Designing a nanobody against RelE

The starting design is a 123-residue nanobody modelled on the mRNA interferase RelE from Chlamydiota. It lays its three CDR loops and part of its framework across the target's strands and adjoining loops. Every structure and effect described here comes from computation, not measurement.

Target: MTKKYKIEFNKKCLKDLKKIPPVFRNQIQEKVGQLAGNPRLEGFKKLQGSKKIPLYRVRCGDYRIVYVVNDDVLLILILEIGHRSTIYRNF

Starting nanobody: QVQLQESGGGLVQAGGSLRLSCTTSGLTGYPYILSWFRQAPGEEREFVGAIWGNDGSTDYADSVKGRFTISRDNAKNTFYLQMNSLKTEDTAVYYCAAKVYDLGRPYRISGYWGQGTQVTVSS

Backbone model:
Amino acid sequence: MTKKYKIEFNKKCLKDLKKIPPVFRNQIQEKVGQLAGNPRLEGFKKLQGSKKIPLYRVRCGDYRIVYVVNDDVLLILILEIGHRSTIYRNF
Amino acid sequence: QVQLQESGGGLVQAGGSLRLSCTTSGLTGYPYILSWFRQAPGEEREFVGAIWGNDGSTDYADSVKGRFTISRDNAKNTFYLQMNSLKTEDTAVYYCAAKVYDLGRPYRISGYWGQGTQVTVSS
């Protein structure tokens, strides 16, 4: 990978990250750093009739990192980080 | 307005199969996650599995992994929960839910639930 993306976090996401136990928080931060070099780490698939801004996910143990990618300005915006047991109903 | 309606519930013998449907409206143009939950009497609503609207990737609870499969038919705006090797423990009301991301200003996450469909697994 020759391009490096800028990582930005949603404000609420930074707040939620502080609630995650330090061991898992460190693993999540390492995974987020990997996204800067490759925003599509595994299994990217664009659906037929794709959206303007697709929603991506990576897994970090039992945690999920939800983000969007803007290739025009090389930006990754981290929208949510949460445990797989709660993230799908956290709305 | 997002609306979700489940169908396909019923009575099935243990070891059997059943396919639930979730017909959706109002999701076009938004990134979203479609999830299935279930609730047995006297219990809290339990996550079953999810499918991501943009790339079709899935996530499942450990209790159903390998037995249940989520799929979609974009032409019909319908999502499916294929339930195989059913157990009496799978008896519950099954709900579909949509987590919808409005990436505008202000940024907003909204959630929507269907009415539920009963699945009863007899021994």

Numbering is sequential along each chain, rather than by an antibody scheme. Binder I33, F47, A50 and W52 gather around target Y88, while CDR2 meets target R57, R59 and R64. CDR3 covers a hydrophobic patch and pairs with target E80. Each mutant is made from the best design so far, the current lead.

1. P31N replaces a CDR1 proline that rests on target L55. Against the starting design, the mutant is predicted to bind tighter. N31 keeps that contact and hydrogen bonds to the backbone of target S50, while binder W52 trades target L55 for L47 and a backbone bond with Q48. A polar side chain probably suits this loop's exposed backbone. The mutant becomes the current lead.

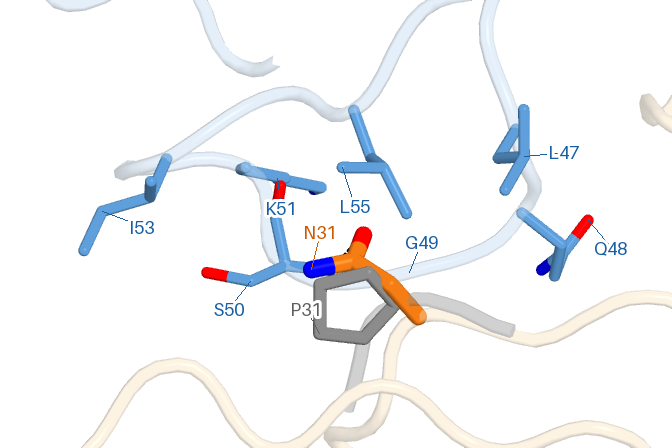
P31N beside target L47, Q48, S50 and L55, with the old side chain gray, the new one orange and target residues blue. Each close-up shows one of several predicted models, with close polar atoms joined by dashes; a bond that most other predictions lack is treated as absent in the text.

2. G29S and Y101H replace a CDR1 glycine that grazes target S50 and a CDR3 tyrosine that contacts target L47, L55, V66 and E80. This mutant is a weaker predicted binder than the current lead. S29 finds no steady partner, and H101 keeps its hydrogen bond to E80 but loses L47 and V66. The smaller, more polar ring may cover the patch less well.

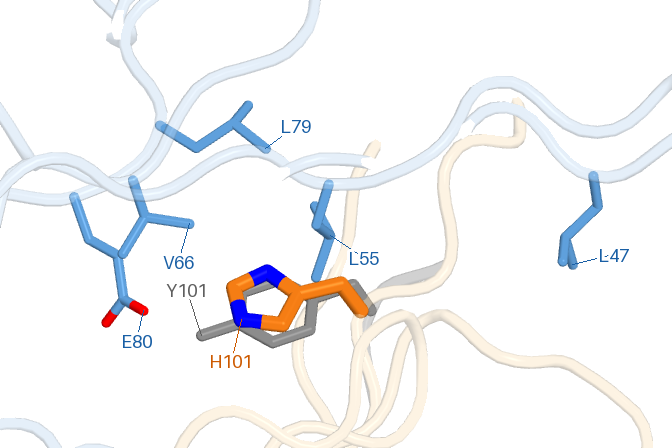
Y101H with target L47, L55, V66 and E80.

3. D59Y and Y101R remove that same tyrosine and a CDR2 aspartate that pairs with target R59 and R64 and hydrogen bonds to Y88. With both installed, the binder is expected to be far inferior. No reliable pose emerges. Lost salt bridges and a charge placed on a hydrophobic patch are both plausible causes.

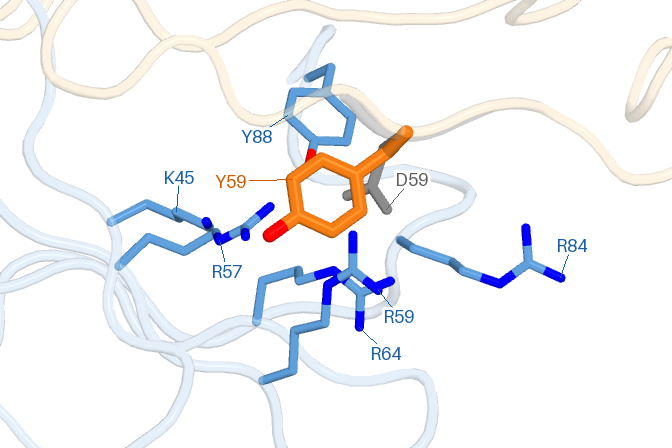
D59Y, laid onto the earlier design's pose, near target R59, R64, R84 and Y88.

4. Y30D, Y107R and S110D alter residues that respectively skim target Q48 to S50, lie against L79 and brush F91. Compared with the current lead, the mutant binds more weakly in the model. D30 meets target G49, R107 moves to target L77, and two hydrogen bonds to target Q48 disappear. Loosening at Q48 may matter, though no single substitution can be blamed.

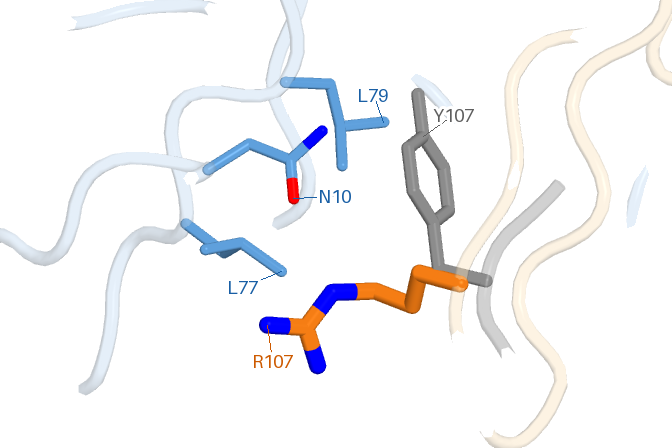
Y107R with target N10, L77 and L79.

5. D55G and K99W remove two salt bridges, to target K45 and E80 respectively. Binder K99 also hydrogen bonds to the backbone of target I87 and N90 and lies against F91. The result is a much weaker predicted binder, with no dependable placement. Tryptophan cannot reproduce the lysine's polar network, which may explain the loss, although D55G could contribute.

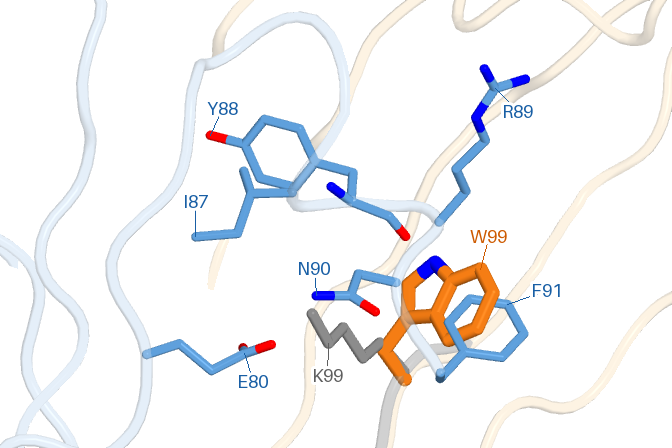
K99W, laid onto the earlier design's pose, with target E80, I87, N90 and F91.

6. A50Y enlarges a CDR2 alanine that sits against target Y88. With this one substitution, the binder is predicted to be far inferior, and its pose is uncertain. The alanine probably leaves room for the target's ring, and a second tyrosine would compete for that space.

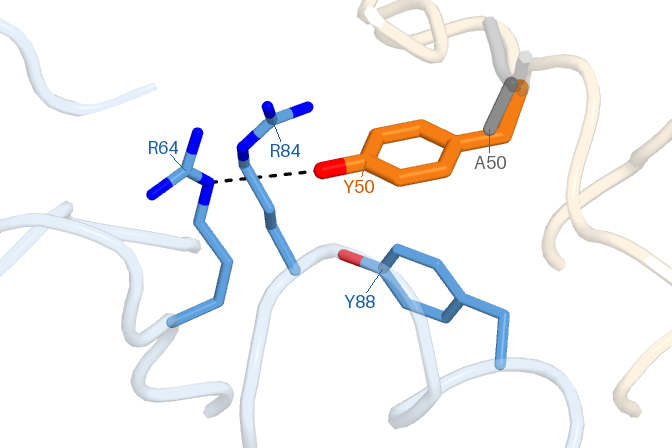
A50Y with target R64, R84 and Y88.

7. Y101D, Y107P and S110D change CDR3 residues that contact, in turn, the target's patch around L55 and E80, its L79 and, faintly, its F91. Relative to the current lead, computed binding is much weaker. No convincing complex forms. D101 is a likely culprit, since it removes an aromatic ring and could bring negative charge near target E80.

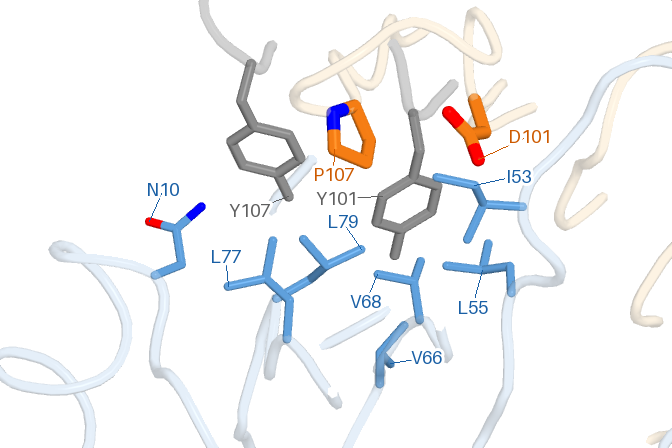
Y101D and Y107P with target L55, V66, L77 and L79.

8. N31P, S57A and Y107P replace residues touching target S50 and L55, K45, and L79, respectively. The mutant is predicted to be about as effective as the current lead, which is retained. The pose shifts: the bond to S50 goes, binder W52 returns to target L55, and P107 touches target N10 and L79. Gains may offset losses, and proline at 107 appears tolerable here.

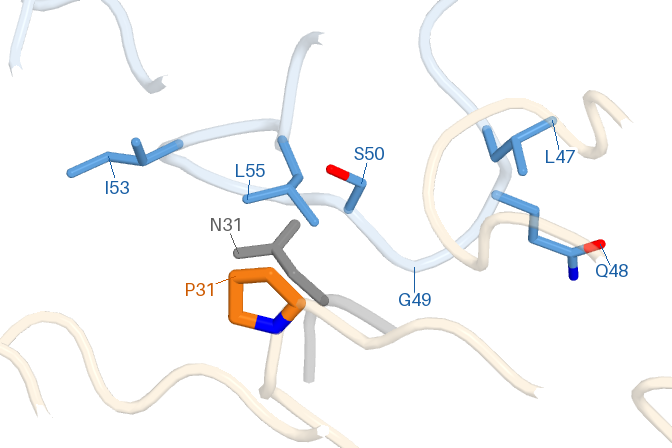
N31P with target L47, Q48, S50 and L55.

9. N54D and T58D alter CDR2, where N54 hydrogen bonds to target Q48 and the T58 backbone bonds to target R59. With both installed, the binder is expected to be superior. D54 only grazes Q48, but D58 keeps the backbone bond and adds salt bridges to target K45 and R57. Added negative charge probably suits this basic surface. Both substitutions enter the current lead.

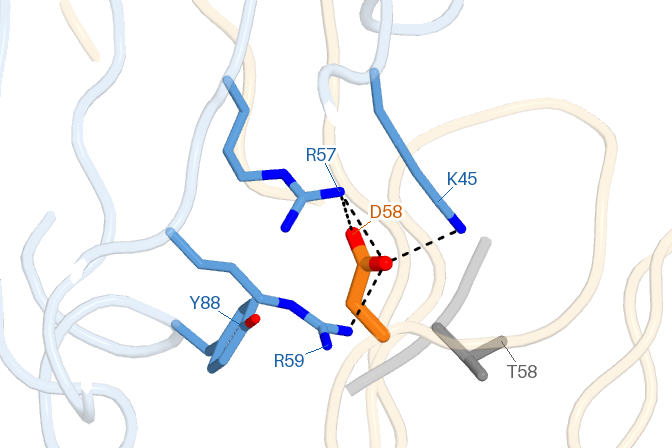
T58D with target K45, R57 and R59.

10. D55S and D59R replace the aspartates paired with target K45 and R64, the second also bonded to Y88. Against the current lead, the mutant is predicted to bind far more weakly. It has no trustworthy pose. Removing two acids and setting an arginine among the target's arginines probably turns attraction into repulsion.

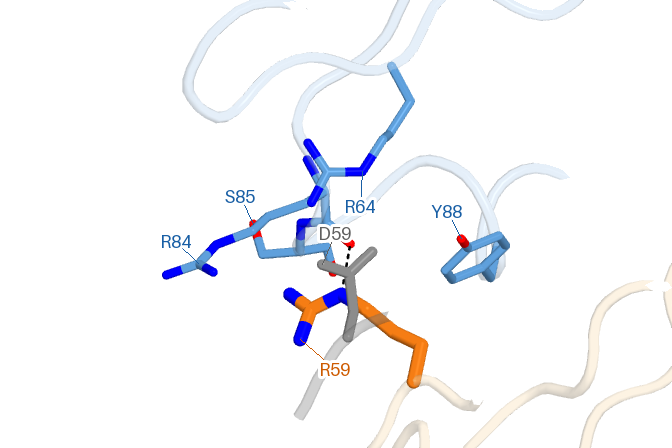
D59R with target R64, R84 and Y88.

11. W52M, D59Y and Y107M replace that second aspartate, the tyrosine on target L79, and a CDR2 tryptophan spanning target L47, Q48, R57, R64, V66 and Y88. This mutant is a much weaker binder in the model. M52 retains only L47 and Y88, Y59 has no lasting contact, and M107 still reaches L79. The damage therefore seems to lie mainly in CDR2.

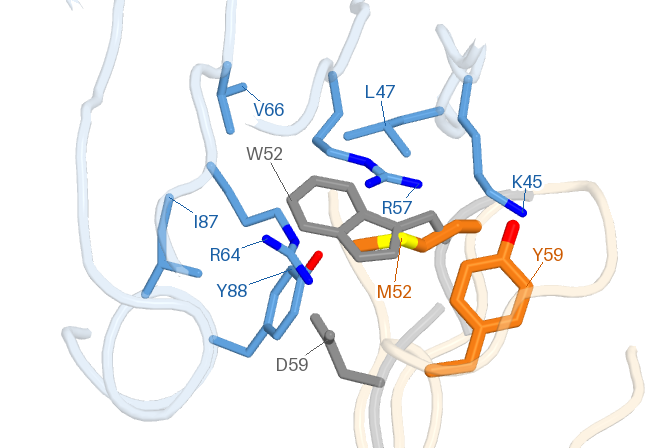
W52M and D59Y with target L47, R57, R64, V66 and Y88.

12. L103I, Y107H and G111K change CDR3 residues that respectively cover target I53 and L55, rest on L79 and skim F91. With these installed, the binder is predicted to be far inferior. No reliable pose is available to explain why, although branching at 103 or losing glycine's flexibility could reshape the loop.

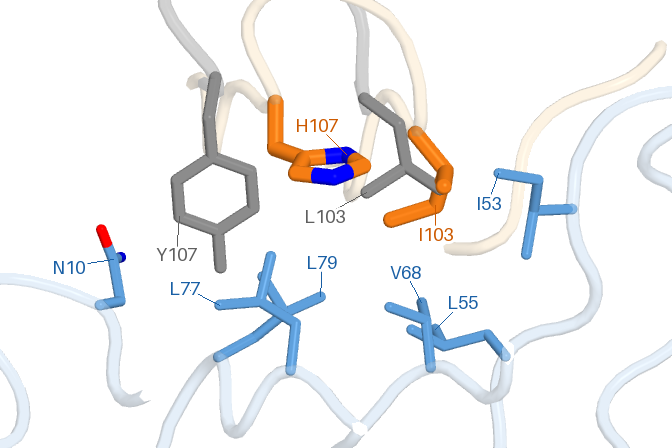
L103I and Y107H with target I53, L55 and L79.

13. D59G and Y101T shrink the aspartate that holds target R64 and Y88 and the tyrosine that holds target L47, L55, V66 and E80. Compared with the current lead, modelled binding is much weaker. G59 merely brushes target R59, and T101 keeps only L55. Both side chains seem too short to reach their former partners.

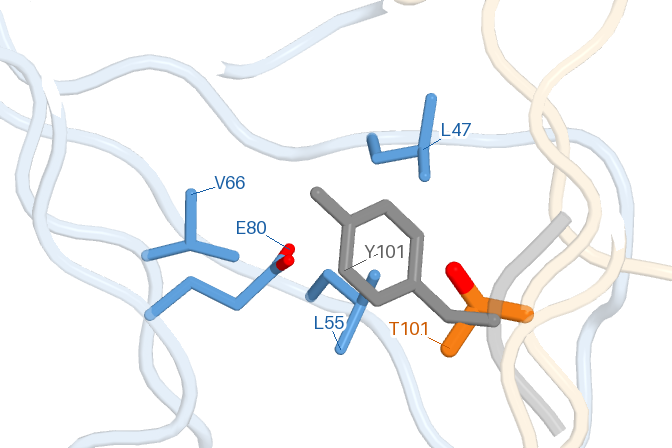
Y101T with target L47, L55, V66 and E80.

14. N31P and D58T restore two starting residues. In the current lead, N31 lies on target L55 and D58 pairs with target K45 and R57. The mutant is a weaker predicted binder. P31 keeps L55, but T58 retains only its backbone bond to target R59, and binder W52 loses target R64 and its hydrogen bond to Y88. The missing salt bridges are a plausible cause, though the proline may contribute.

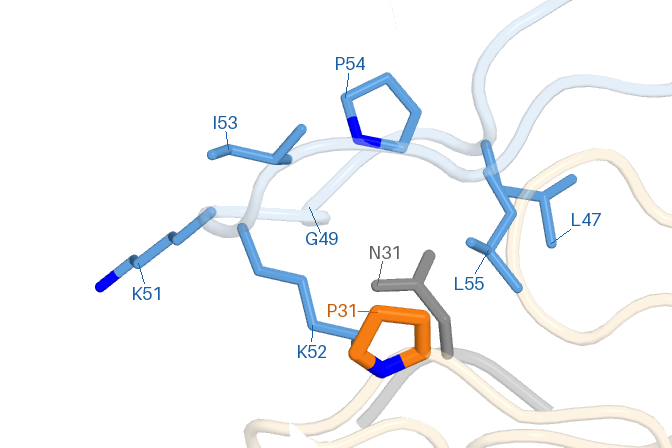
N31P with target L47, G49 and L55.

15. G29P stiffens CDR1 at a glycine that only grazes target S50. With proline installed, the binder is expected to be inferior. The pose shifts, binder Y32 loses target Q48, and binder W52 slides from target L47 to L55. Proline's restricted backbone probably disturbs how the neighboring residues sit.

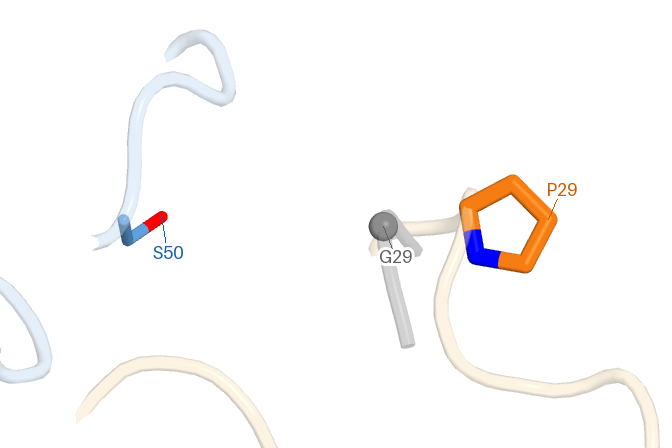
G29P beside target S50.

16. Y101E and G111N replace the tyrosine bonded to target E80 and a glycine at the edge of target F91. Against the current lead, the mutant is predicted to bind far more weakly. E101 loses target L47 and V66 and places its charge close to E80, while N111 makes only faint contacts. Repulsion and poorer hydrophobic cover probably combine.

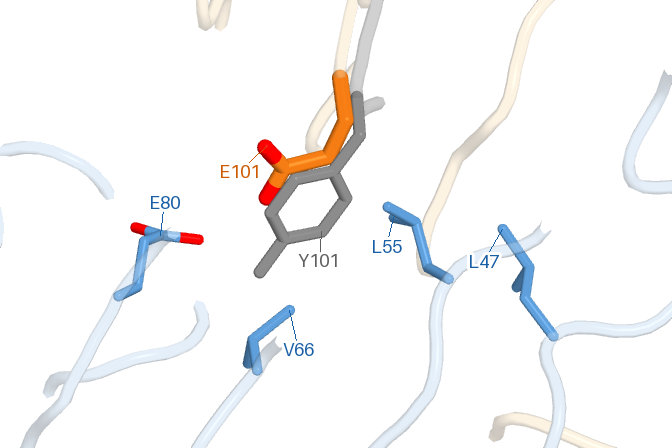
Y101E with target L47, L55, V66 and E80.

17. G53L, D59Y and Y112L alter a CDR2 glycine skimming target K46 and Q48, the aspartate on target R64 and Y88, and a CDR3 tyrosine brushing target F91. The mutant is a much weaker computed binder and lacks a credible pose. The substitutions cannot be separated, but the result fits the other losses of binder D59.

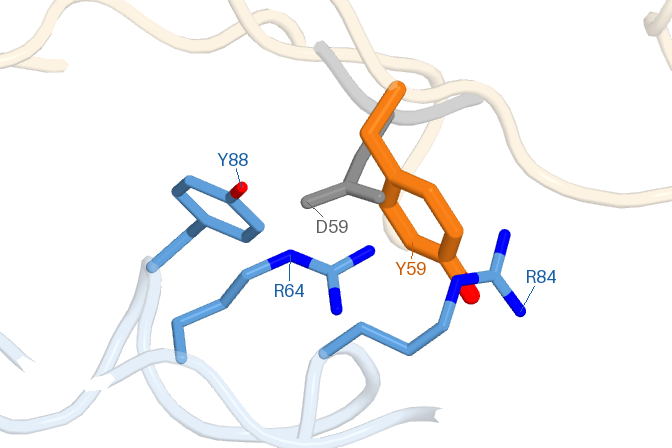
D59Y, laid onto the earlier design's pose, with target R64, R84 and Y88.

18. G29D, G53D and L103M replace the glycines near target S50 and near K46 and Q48, along with the leucine on target I53 and L55. With all three installed, the binder is predicted to be superior. D53 forms a salt bridge with target K45, M103 extends to target L79, and D29 stays peripheral. Charge pairing and wider hydrophobic cover may both help. All three are kept.

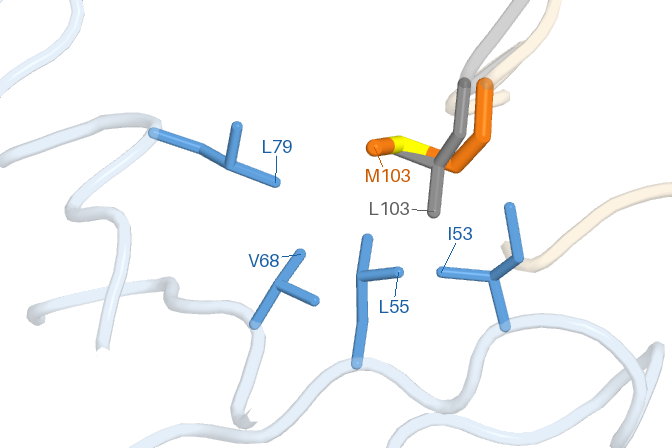
L103M with target I53, L55 and L79.

This last mutant is the best design overall. It carries G29D, P31N, G53D, N54D, T58D and L103M, and is predicted to bind far better than the starting nanobody, with a confidently modelled interface.

Final nanobody: QVQLQESGGGLVQAGGSLRLSCTTSGLTDYNYILSWFRQAPGEEREFVGAIWDDDGSDDYADSVKGRFTISRDNAKNTFYLQMNSLKTEDTAVYYCAAKVYDMGRPYRISGYWGQGTQVTVSS

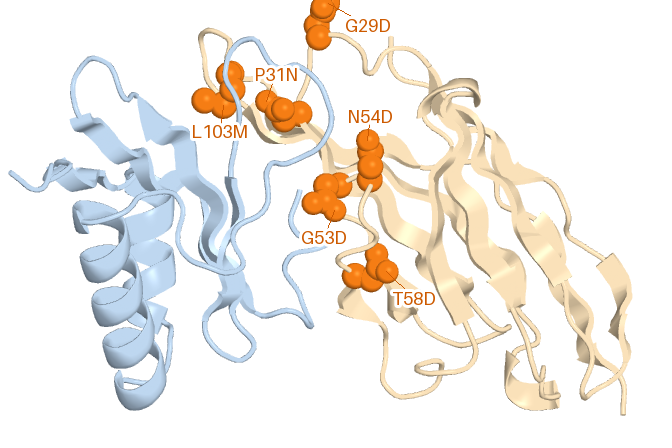
The final complex, with the target pale blue, the binder pale orange and side chains that differ from the start as orange spheres.

The predictions favor an acidic CDR2 against RelE's basic surface. In the final model, binder D53 and D55 pair with target K45, and D59 with target R64 and R84. Binder D58 keeps only its backbone bond, so overall charge may matter more than that particular pairing. Target Y88 is best served by a small residue at binder position 50, with the broad ring of W52 alongside. In CDR1, asparagine at 31 suits the target's backbone from Q48 to S50.

In CDR3, the models favor tyrosine at 101, which covers target L47, L55 and V66 while bonding to E80. They also favor lysine at 99 for E80 and the nearby backbone, and a flexible hydrophobic side chain at 103 for target I53, L55 and L79.

The predictions argue against bulk at binder position 50, proline at 29 and the removal of CDR2 acids. Every mutant that replaces binder D59 or Y101 also fares worse, although each carries other substitutions, so the case for keeping them rests on consistency rather than on an isolated test.